# Nanobody substitutions against a GIY-YIG domain-containing protein

The target, a GIY-YIG domain-containing protein from Candidatus Marinimicrobia (possibly one domain of it): MKQGVVYILECSNGSFYTGVTNNLEERLNLHQRGLASKFTAGHRPVKLVWNSDEMNIDDTILLEKQIKGWRGEKKLALINEEYEKLPELARRYSFKNLNLSS

The starting nanobody: QVQLQESGGGSVQAGGSLKLSCAASGRTFSKYSIGWFRQAPGQDREFVATIGKRGATRYADSVKGRFTISRDNAKNTGYLQMNSLKPEDTAVYYCAATTVPYLRTASLYDYWGQGTQVTVSS

Computed backbone of the complex, before any changes:
Amino acid sequence: MKQGVVYILECSNGSFYTGVTNNLEERLNLHQRGLASKFTAGHRPVKLVWNSDEMNIDDTILLEKQIKGWRGEKKLALINEEYEKLPELARRYSFKNLNLSS
Amino acid sequence: QVQLQESGGGSVQAGGSLKLSCAASGRTFSKYSIGWFRQAPGQDREFVATIGKRGATRYADSVKGRFTISRDNAKNTGYLQMNSLKPEDTAVYYCAATTVPYLRTASLYDYWGQGTQVTVSS
Repeated sequence: MKQGVVYILECSNGSFYTGVTNNLEERLNLHQRGLASKFTAGHRPVKLVWNSDEMNIDDTILLEKQIKGWRGEKKLALINEEYEKLPELARRYSFKNLNLSS
Repeated sequence: QVQLQESGGGSVQAGGSLKLSCAASGRTFSKYSIGWFRQAPGQDREFVATIGKRGATRYADSVKGRFTISRDNAKNTGYLQMNSLKPEDTAVYYCAATTVPYLRTASLYDYWGQGTQVTVSS
């Protein structure tokens, strides 16, 4: 079963890029070299600012689509681990990928 | 910049417990995620657990249910409680720090301690 992570990059212009990968270190290297995405290639250097836990690939696709559609304030809440501000994720993805237990 | 120092390692019998500490010095412990990694001789560094600055946790599958990561920001210290230890848990344990939550990839952590030895006898 294929696993992946969702990640967020902060680009040099202050914008955020959301992606998925099964190898975060390799994918980051490609972004820094301008070989991963046309958008990030034009706004280097980039900085990893958030990543999910490993999850099955179908779940990464869904999560990545949700995050891509968010305004910057929601992405910042995710980056700052302010999950109480993101109720749409708290029930599903935050529980699964955070391994939360009291 | 933060400096990290592990403590609490030692030798125990299989089935035993140890609690590791990661004391941080520097400006702001609370802005860092803390990770624990381990390295057995001849092996690469292996992810064990991580705790975000707001307390969310992640564990390697091999330690789930046996290990508990925690932090006390008032004491600038992270902890790894290791229960039901097995000989396979024998390694040098390192704490590490980054501002990125939930990182499992050792090469992406910015600051590292010197390590503490854990030895589990059968």

The site includes a target strand running through Leu48, Val49, Trp50 and Asn51, a helix carrying Leu24 and Glu25, and acidic loop residues Asp53, Glu81 and Glu82. The nanobody's CDR3 meets the strand and helix, while CDR2 reaches the acidic loops and target Leu98.

Nothing here is measured: both the structures and the effects of substitutions are computed predictions. Numbering is sequential along each chain rather than by an antibody scheme. Every substitution is in the nanobody, and each round is compared with the parent sequence, the best design up to that point.

## Round 1: Tyr102 to Leu

Changing Tyr102 to Leu gives a large predicted gain. In CDR3, the tyrosine rests against target Tyr83 and hydrogen bonds to it, whereas leucine only grazes target Asn51. These contacts don't explain the gain, though a smaller side chain may let the loop settle better. Leu102 joins the parent sequence.

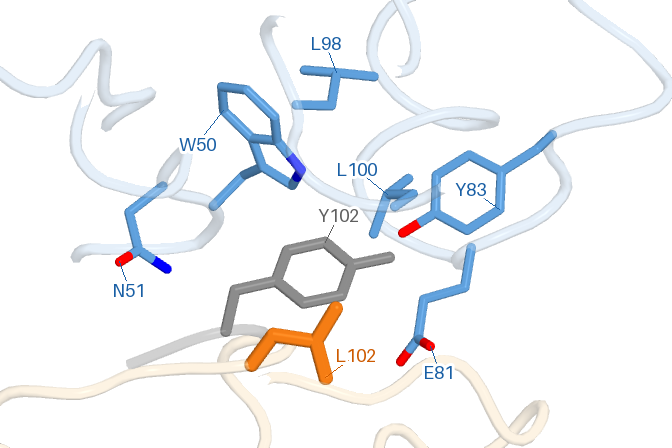
Tyr102 to Leu, with the old side chain gray, the new one orange, and target residues including Asn51 and Tyr83 blue. Throughout, dashed lines are the polar contacts of just the one model drawn; the text counts only contacts that most of the models share.

## Round 2: Ala56 to Gly

Ala56 to Gly is predicted to be harmless but no help, so it is not kept. This CDR2 alanine has no consistent partner in the parent sequence. Glycine brushes target Leu100, and nanobody Val100 loses its contact with target Val49. The methyl group apparently matters little.

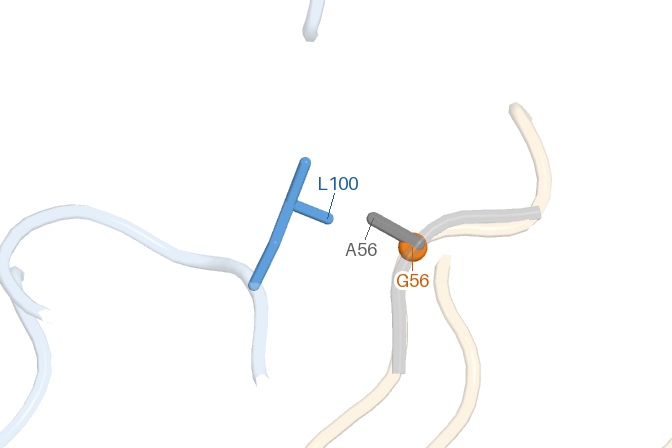
Ala56 to Gly beside target Leu100.

## Round 3: Arg54 to Asn

With Arg54 to Asn, predicted affinity falls. The CDR2 arginine lies against target Glu81 and Glu82 and forms a salt bridge with Glu84. Asparagine reaches only Glu81, adding a hydrogen bond to its backbone. Despite new contacts elsewhere in CDR2, a short, neutral residue seems less suited to this acidic patch.

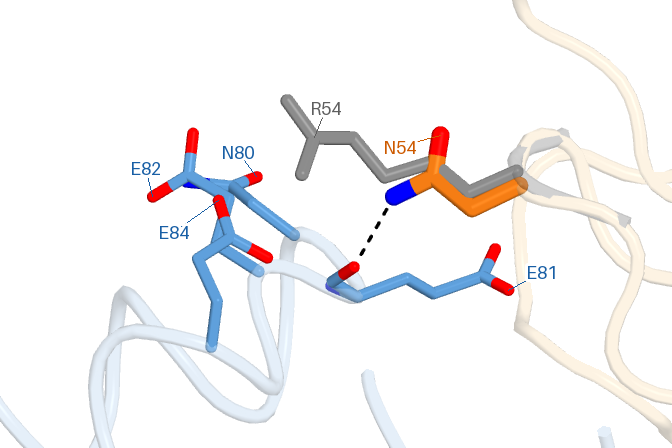
Arg54 to Asn near target Glu81, Glu82 and Glu84.

## Round 4: Leu102 to Ile

Leu102 to Ile is expected to hurt. Leucine's light touch on target Asn51 becomes a backbone hydrogen bond, and isoleucine also meets target Leu98. However, nanobody Arg58 loses contact with target Asn51 and Ser52. Branching next to the backbone may shift the fit at CDR2's expense.

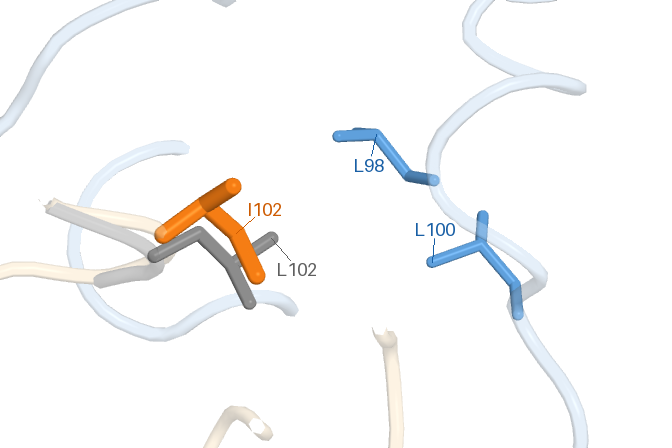
Leu102 to Ile with target Leu98 and Leu100.

## Round 5: Pro101 to Phe

Pro101 to Phe brings a large predicted loss. The CDR3 proline nestles against target Trp50 and Glu81 while its backbone hydrogen bonds to target Asn51. The variant cannot be placed reliably, so its contacts are unknown. Phenylalanine may be too bulky, and it also gives up proline's backbone restraint.

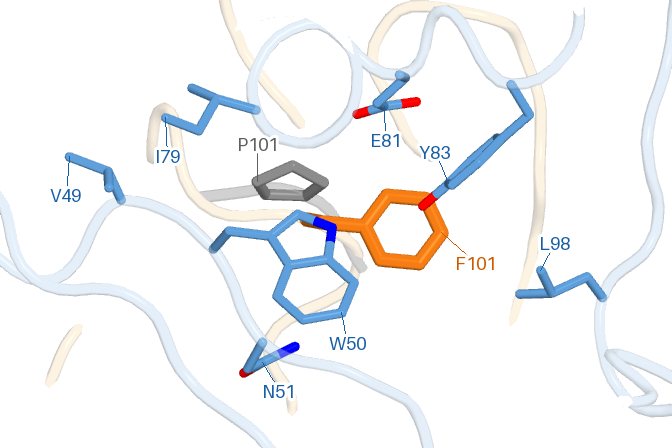
Pro101 to Phe among target Trp50, Asn51 and Glu81.

## Round 6: Arg58 to Lys

Arg58 to Lys is predicted to be harmful. Either residue forms a salt bridge from CDR2 to target Asp53, but arginine also contacts target Ser52 and hydrogen bonds to the target backbone at Asn51 and Leu98. Charge alone seems insufficient, probably because arginine's broad guanidinium group can engage several partners at once.

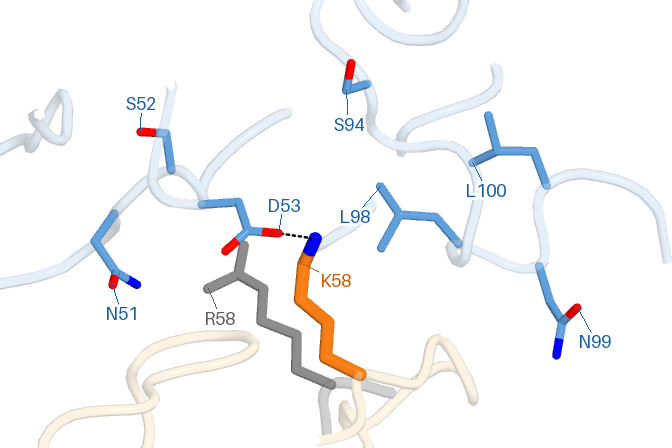
Arg58 to Lys facing target Asn51, Ser52, Asp53 and Leu98.

## Round 7: Leu103 to Phe

On changing Leu103 to Phe, predicted affinity falls sharply. This CDR3 leucine only skims target Leu24, Leu48 and Asn51, yet the variant has no dependable binding geometry. Such light contacts don't explain the size of the loss, although a rigid ring might crowd the space.

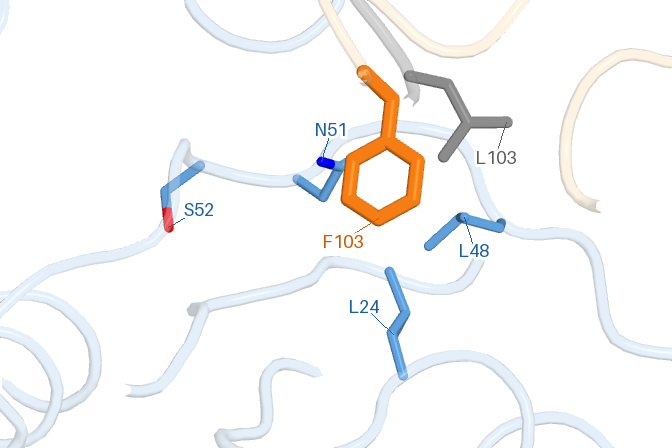
Leu103 to Phe near target Leu24, Leu48, Asn51 and Ser52.

## Round 8: Leu103 to Ser

Leu103 to Ser is expected to hurt badly. Leucine's glancing contacts with the target helix and strand give way to an uncertain complex. Since both a larger aromatic and a small polar residue fare poorly, leucine's shape and hydrophobicity may support the conformation of CDR3.

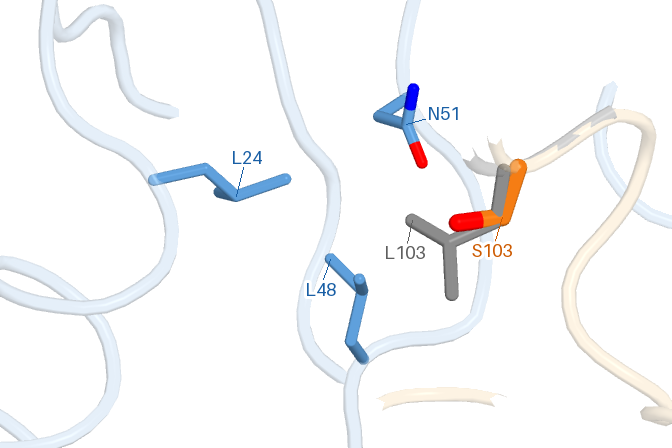
Leu103 to Ser with target Leu24, Leu48 and Asn51.

## Round 9: Lys53 to Leu, Val100 to Thr, Ser107 to Leu

Together, Lys53 to Leu, Val100 to Thr and Ser107 to Leu produce a large predicted loss. In the parent sequence, Lys53 meets target Asn80 and Glu81, Val100 covers target Leu48 through Trp50, and Ser107 hydrogen bonds to target Glu25. No convincing complex emerges. Adding a hydroxyl at a hydrophobic patch and removing one beside an acid could both cost, but no substitution is isolated.

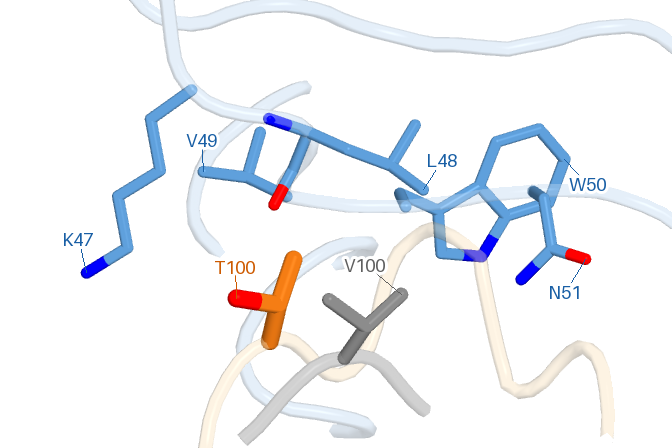
Val100 to Thr by target Leu48, Val49 and Trp50, with the variant overlaid on the parent's pose.

## Round 10: Lys53 to His, Arg104 to Gln, Thr105 to Leu

Combining Lys53 to His, Arg104 to Gln and Thr105 to Leu is predicted to be very harmful. Histidine adds a hydrogen bond to target Asn80's backbone, and Leu105 sits more fully against target Leu24 and Glu25. Meanwhile, Arg104's salt bridge to target Asp53 becomes a plain hydrogen bond, and nanobody Leu108 leaves target Leu24 and Leu28. Those losses may outweigh the additions.

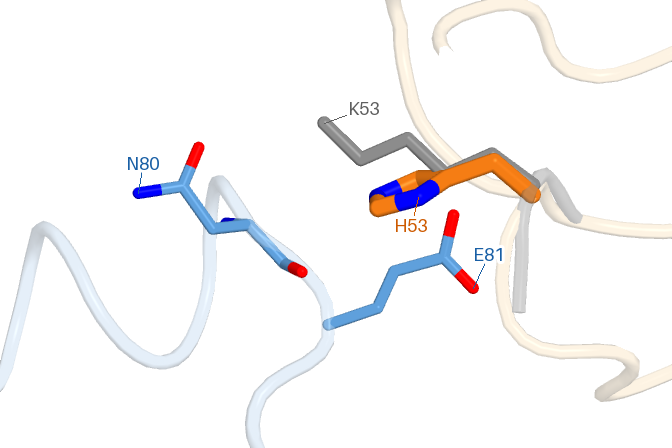
Lys53 to His beside target Asn80 and Glu81.

## Round 11: Ser33 to Asp, Thr99 to Leu, Val100 to Thr

With Ser33 to Asp, Thr99 to Leu and Val100 to Thr, predicted affinity falls steeply. Ser33 in CDR1 and Thr99 in CDR3 lightly touch target Glu81 and Lys47, respectively, and the variant's placement is unresolved. Aspartate might repel Glu81, and Thr100 again brings polarity to the hydrophobic strand, though it is never tested alone.

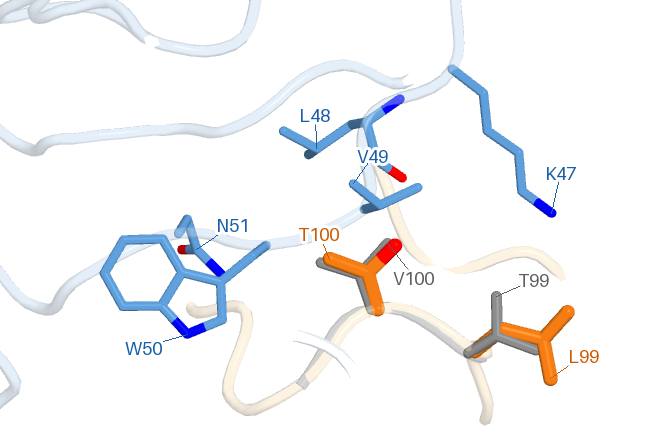
Val100 to Thr and Thr99 to Leu along target Lys47 through Asn51, superimposed on the parent's pose.

## Round 12: Arg54 to Ile, Leu102 to Phe, Leu108 to Asp

Arg54 to Ile, Leu102 to Phe and Leu108 to Asp give a heavy predicted loss, with no trustworthy docking. The set removes a positive charge near target Glu84, returns an aromatic ring to nanobody position 102, and puts an acid where leucine covers target Leu24 and Leu28. Any of these could contribute.

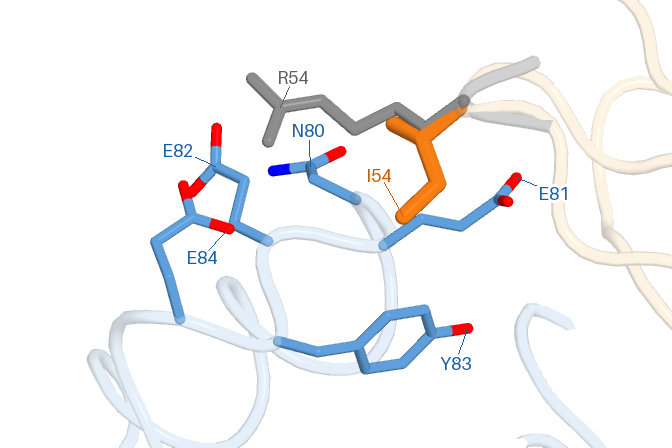
Arg54 to Ile near target Glu81, Glu82 and Glu84, shown in the parent's pose.

## Round 13: Arg104 to Tyr

Arg104 to Tyr is expected to hurt greatly. Tyrosine trades the salt bridge with target Asp53 for packing against target Val5 and Glu54. Nanobody Arg58 and Pro101 also lose their hydrogen bonds to target Asn51, suggesting that the charge pair helps align both loops on the strand.

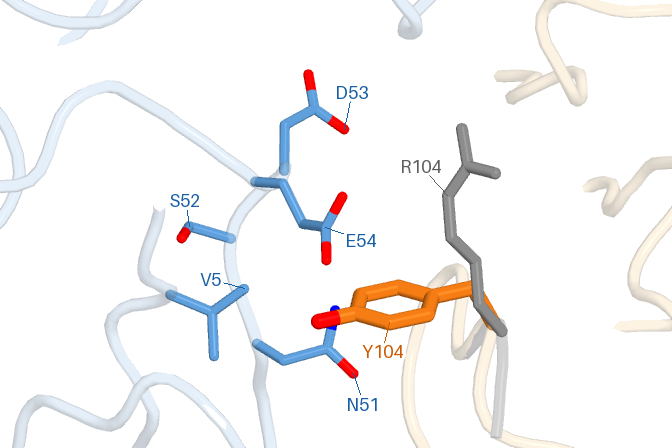
Arg104 to Tyr with target Val5, Asp53 and Glu54.

## Round 14: Lys53 to Arg, Pro101 to His, Thr105 to Arg

Lys53 to Arg, Pro101 to His and Thr105 to Arg are jointly predicted to be very harmful. The original residues sit by target Asn80, Trp50 and Leu24, respectively, and their replacements cannot be located with confidence. Losing proline is a plausible cause given round 5, but either arginine may share responsibility.

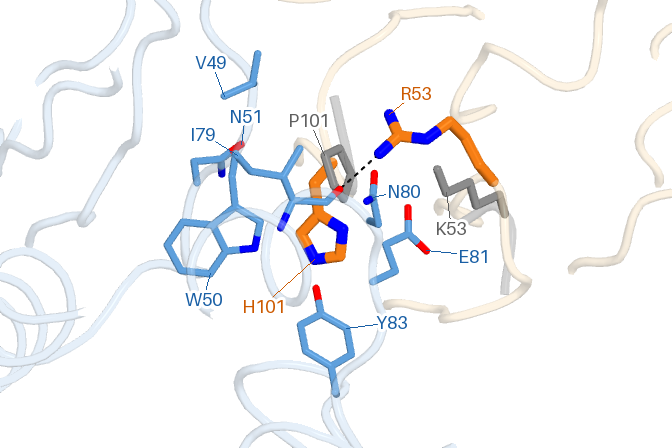
Pro101 to His and Lys53 to Arg around target Trp50, Asn80 and Glu81.

## Round 15: Arg54 to Lys, Thr57 to Ser, Thr105 to Val

With Arg54 to Lys, Thr57 to Ser and Thr105 to Val, predicted affinity rises. Lysine stays against target Glu81 but gives up Glu82 and the Glu84 salt bridge. Serine brushes target Leu98 as well as Asn99, and valine settles against target Leu24, which threonine only grazes. Swapping a hydroxyl for a methyl beside leucine could explain the gain, but the credit cannot be separated. All three enter the parent sequence.

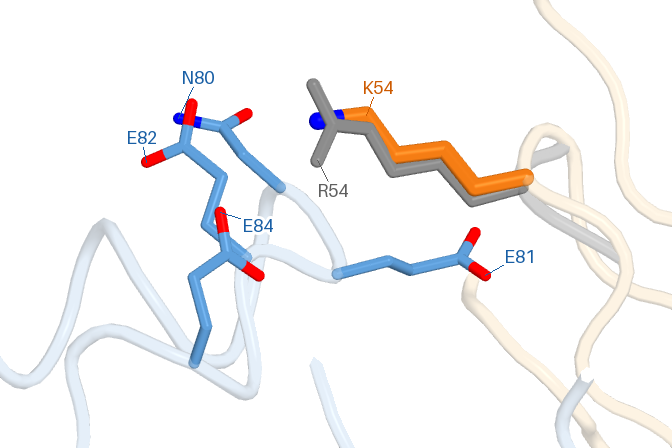
Arg54 to Lys beside target Glu81, Glu82 and Glu84.

## Round 16: Pro101 to Ala

Pro101 to Ala causes a large predicted loss. Alanine retains the backbone hydrogen bond to target Asn51 and the contact with Glu81, but no longer reaches target Trp50. Taken with the phenylalanine result, this suggests that proline's compact ring matters, through fit, rigidity or both.

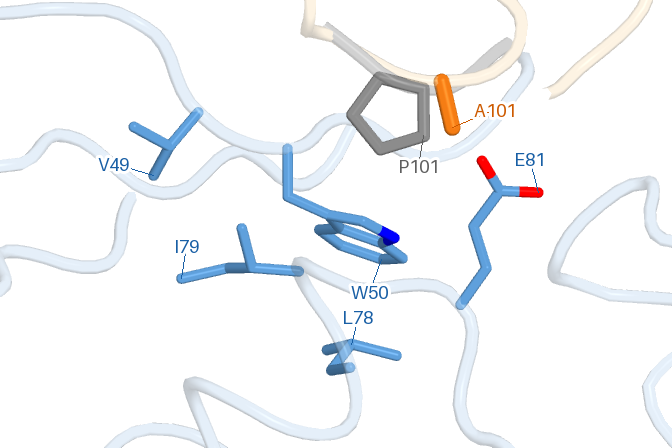
Pro101 to Ala near target Trp50 and Glu81.

## Round 17: Gly52 to Arg, Ser57 to Glu, Arg58 to Phe

Gly52 to Arg, Ser57 to Glu and Arg58 to Phe are expected to hurt severely, and no clear binding mode remains. Gly52 and Ser57 make only faint contacts, while Arg58 engages target Ser52 and Asp53. Phenylalanine cannot supply that salt bridge, and replacing glycine may add crowding, though the effects are entangled.

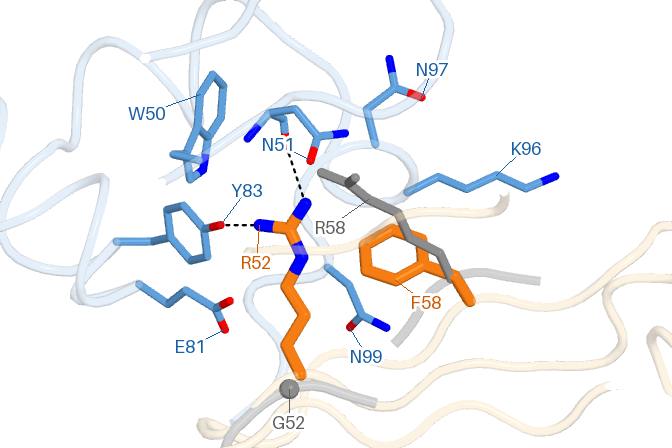
Arg58 to Phe and Gly52 to Arg with target Trp50, Asn51, Glu81 and Asn99.

## Round 18: Ser57 to Asn, Tyr59 to Phe, Pro101 to Asp

After Ser57 to Asn, Tyr59 to Phe and Pro101 to Asp, predicted affinity falls a long way. The first two positions just reach target Asn99, and the variant's contacts are too uncertain to read. Aspartate is the likeliest suspect, since it replaces the ring against target Trp50 with a negative charge near target Glu81.

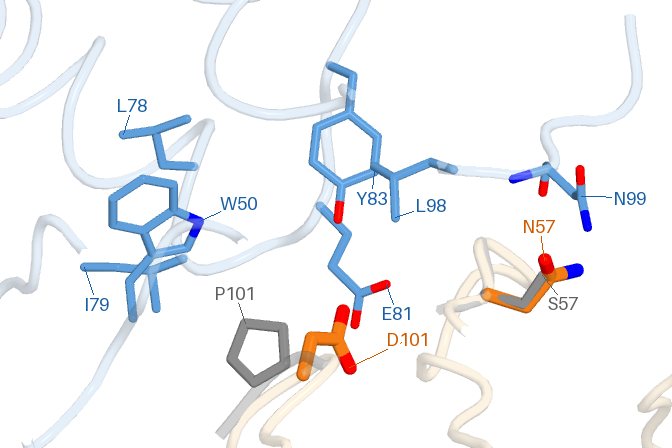
Pro101 to Asp and Ser57 to Asn by target Trp50, Glu81 and Asn99, overlaid on the parent's pose.

## Round 19: Ser57 to Phe, Val100 to Phe, Leu108 to Tyr

Ser57 to Phe, Val100 to Phe and Leu108 to Tyr amount to a large predicted loss. Ser57 skims target Leu98 and Asn99, while Val100 and Leu108 already fit against the target's strand and helix. The variant finds no reliable orientation, perhaps because one or more rings overfill these spaces.

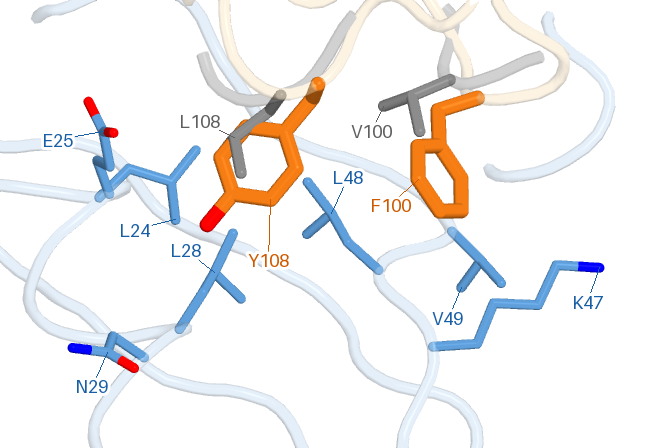
Leu108 to Tyr and Val100 to Phe near target Leu24, Leu28, Leu48 and Val49.

## What this target wants from a binder

The best design overall comes from round 15: QVQLQESGGGSVQAGGSLKLSCAASGRTFSKYSIGWFRQAPGQDREFVATIGKKGASRYADSVKGRFTISRDNAKNTGYLQMNSLKPEDTAVYYCAATTVPLLRVASLYDYWGQGTQVTVSS

It carries Arg54 to Lys, Thr57 to Ser, Tyr102 to Leu and Thr105 to Val. The predicted gain over the start is large, and confidence in the modelled interface is moderate.

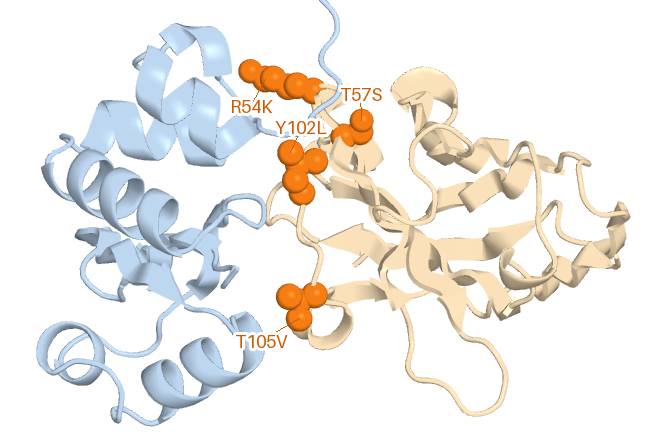
The final complex, with the target pale blue, the nanobody pale orange and side chains that differ from the start as orange spheres.

The predictions favor compact hydrophobic side chains in CDR3: Val100 on target Leu48 through Trp50, Pro101 against target Trp50 with a backbone hydrogen bond to Asn51, and Val105 and Leu108 on the helix around target Leu24. Leucine is the best residue tried at nanobody positions 102 and 103, despite modest contacts.

Around that core, they favor Arg58 and Arg104 paired with target Asp53, and a long, positive side chain at nanobody position 54 near target Glu81. Nanobody Lys53 and Ser107 keep hydrogen bonds to target Glu81 and Glu25, respectively, though neither is tested alone.

They disfavor replacing Pro101 or either of those arginines, and placing aromatic rings at nanobody positions 102 to 104. More tentatively, since the evidence comes from combined substitutions, they argue against polar or bulky replacements for Val100 and Leu108.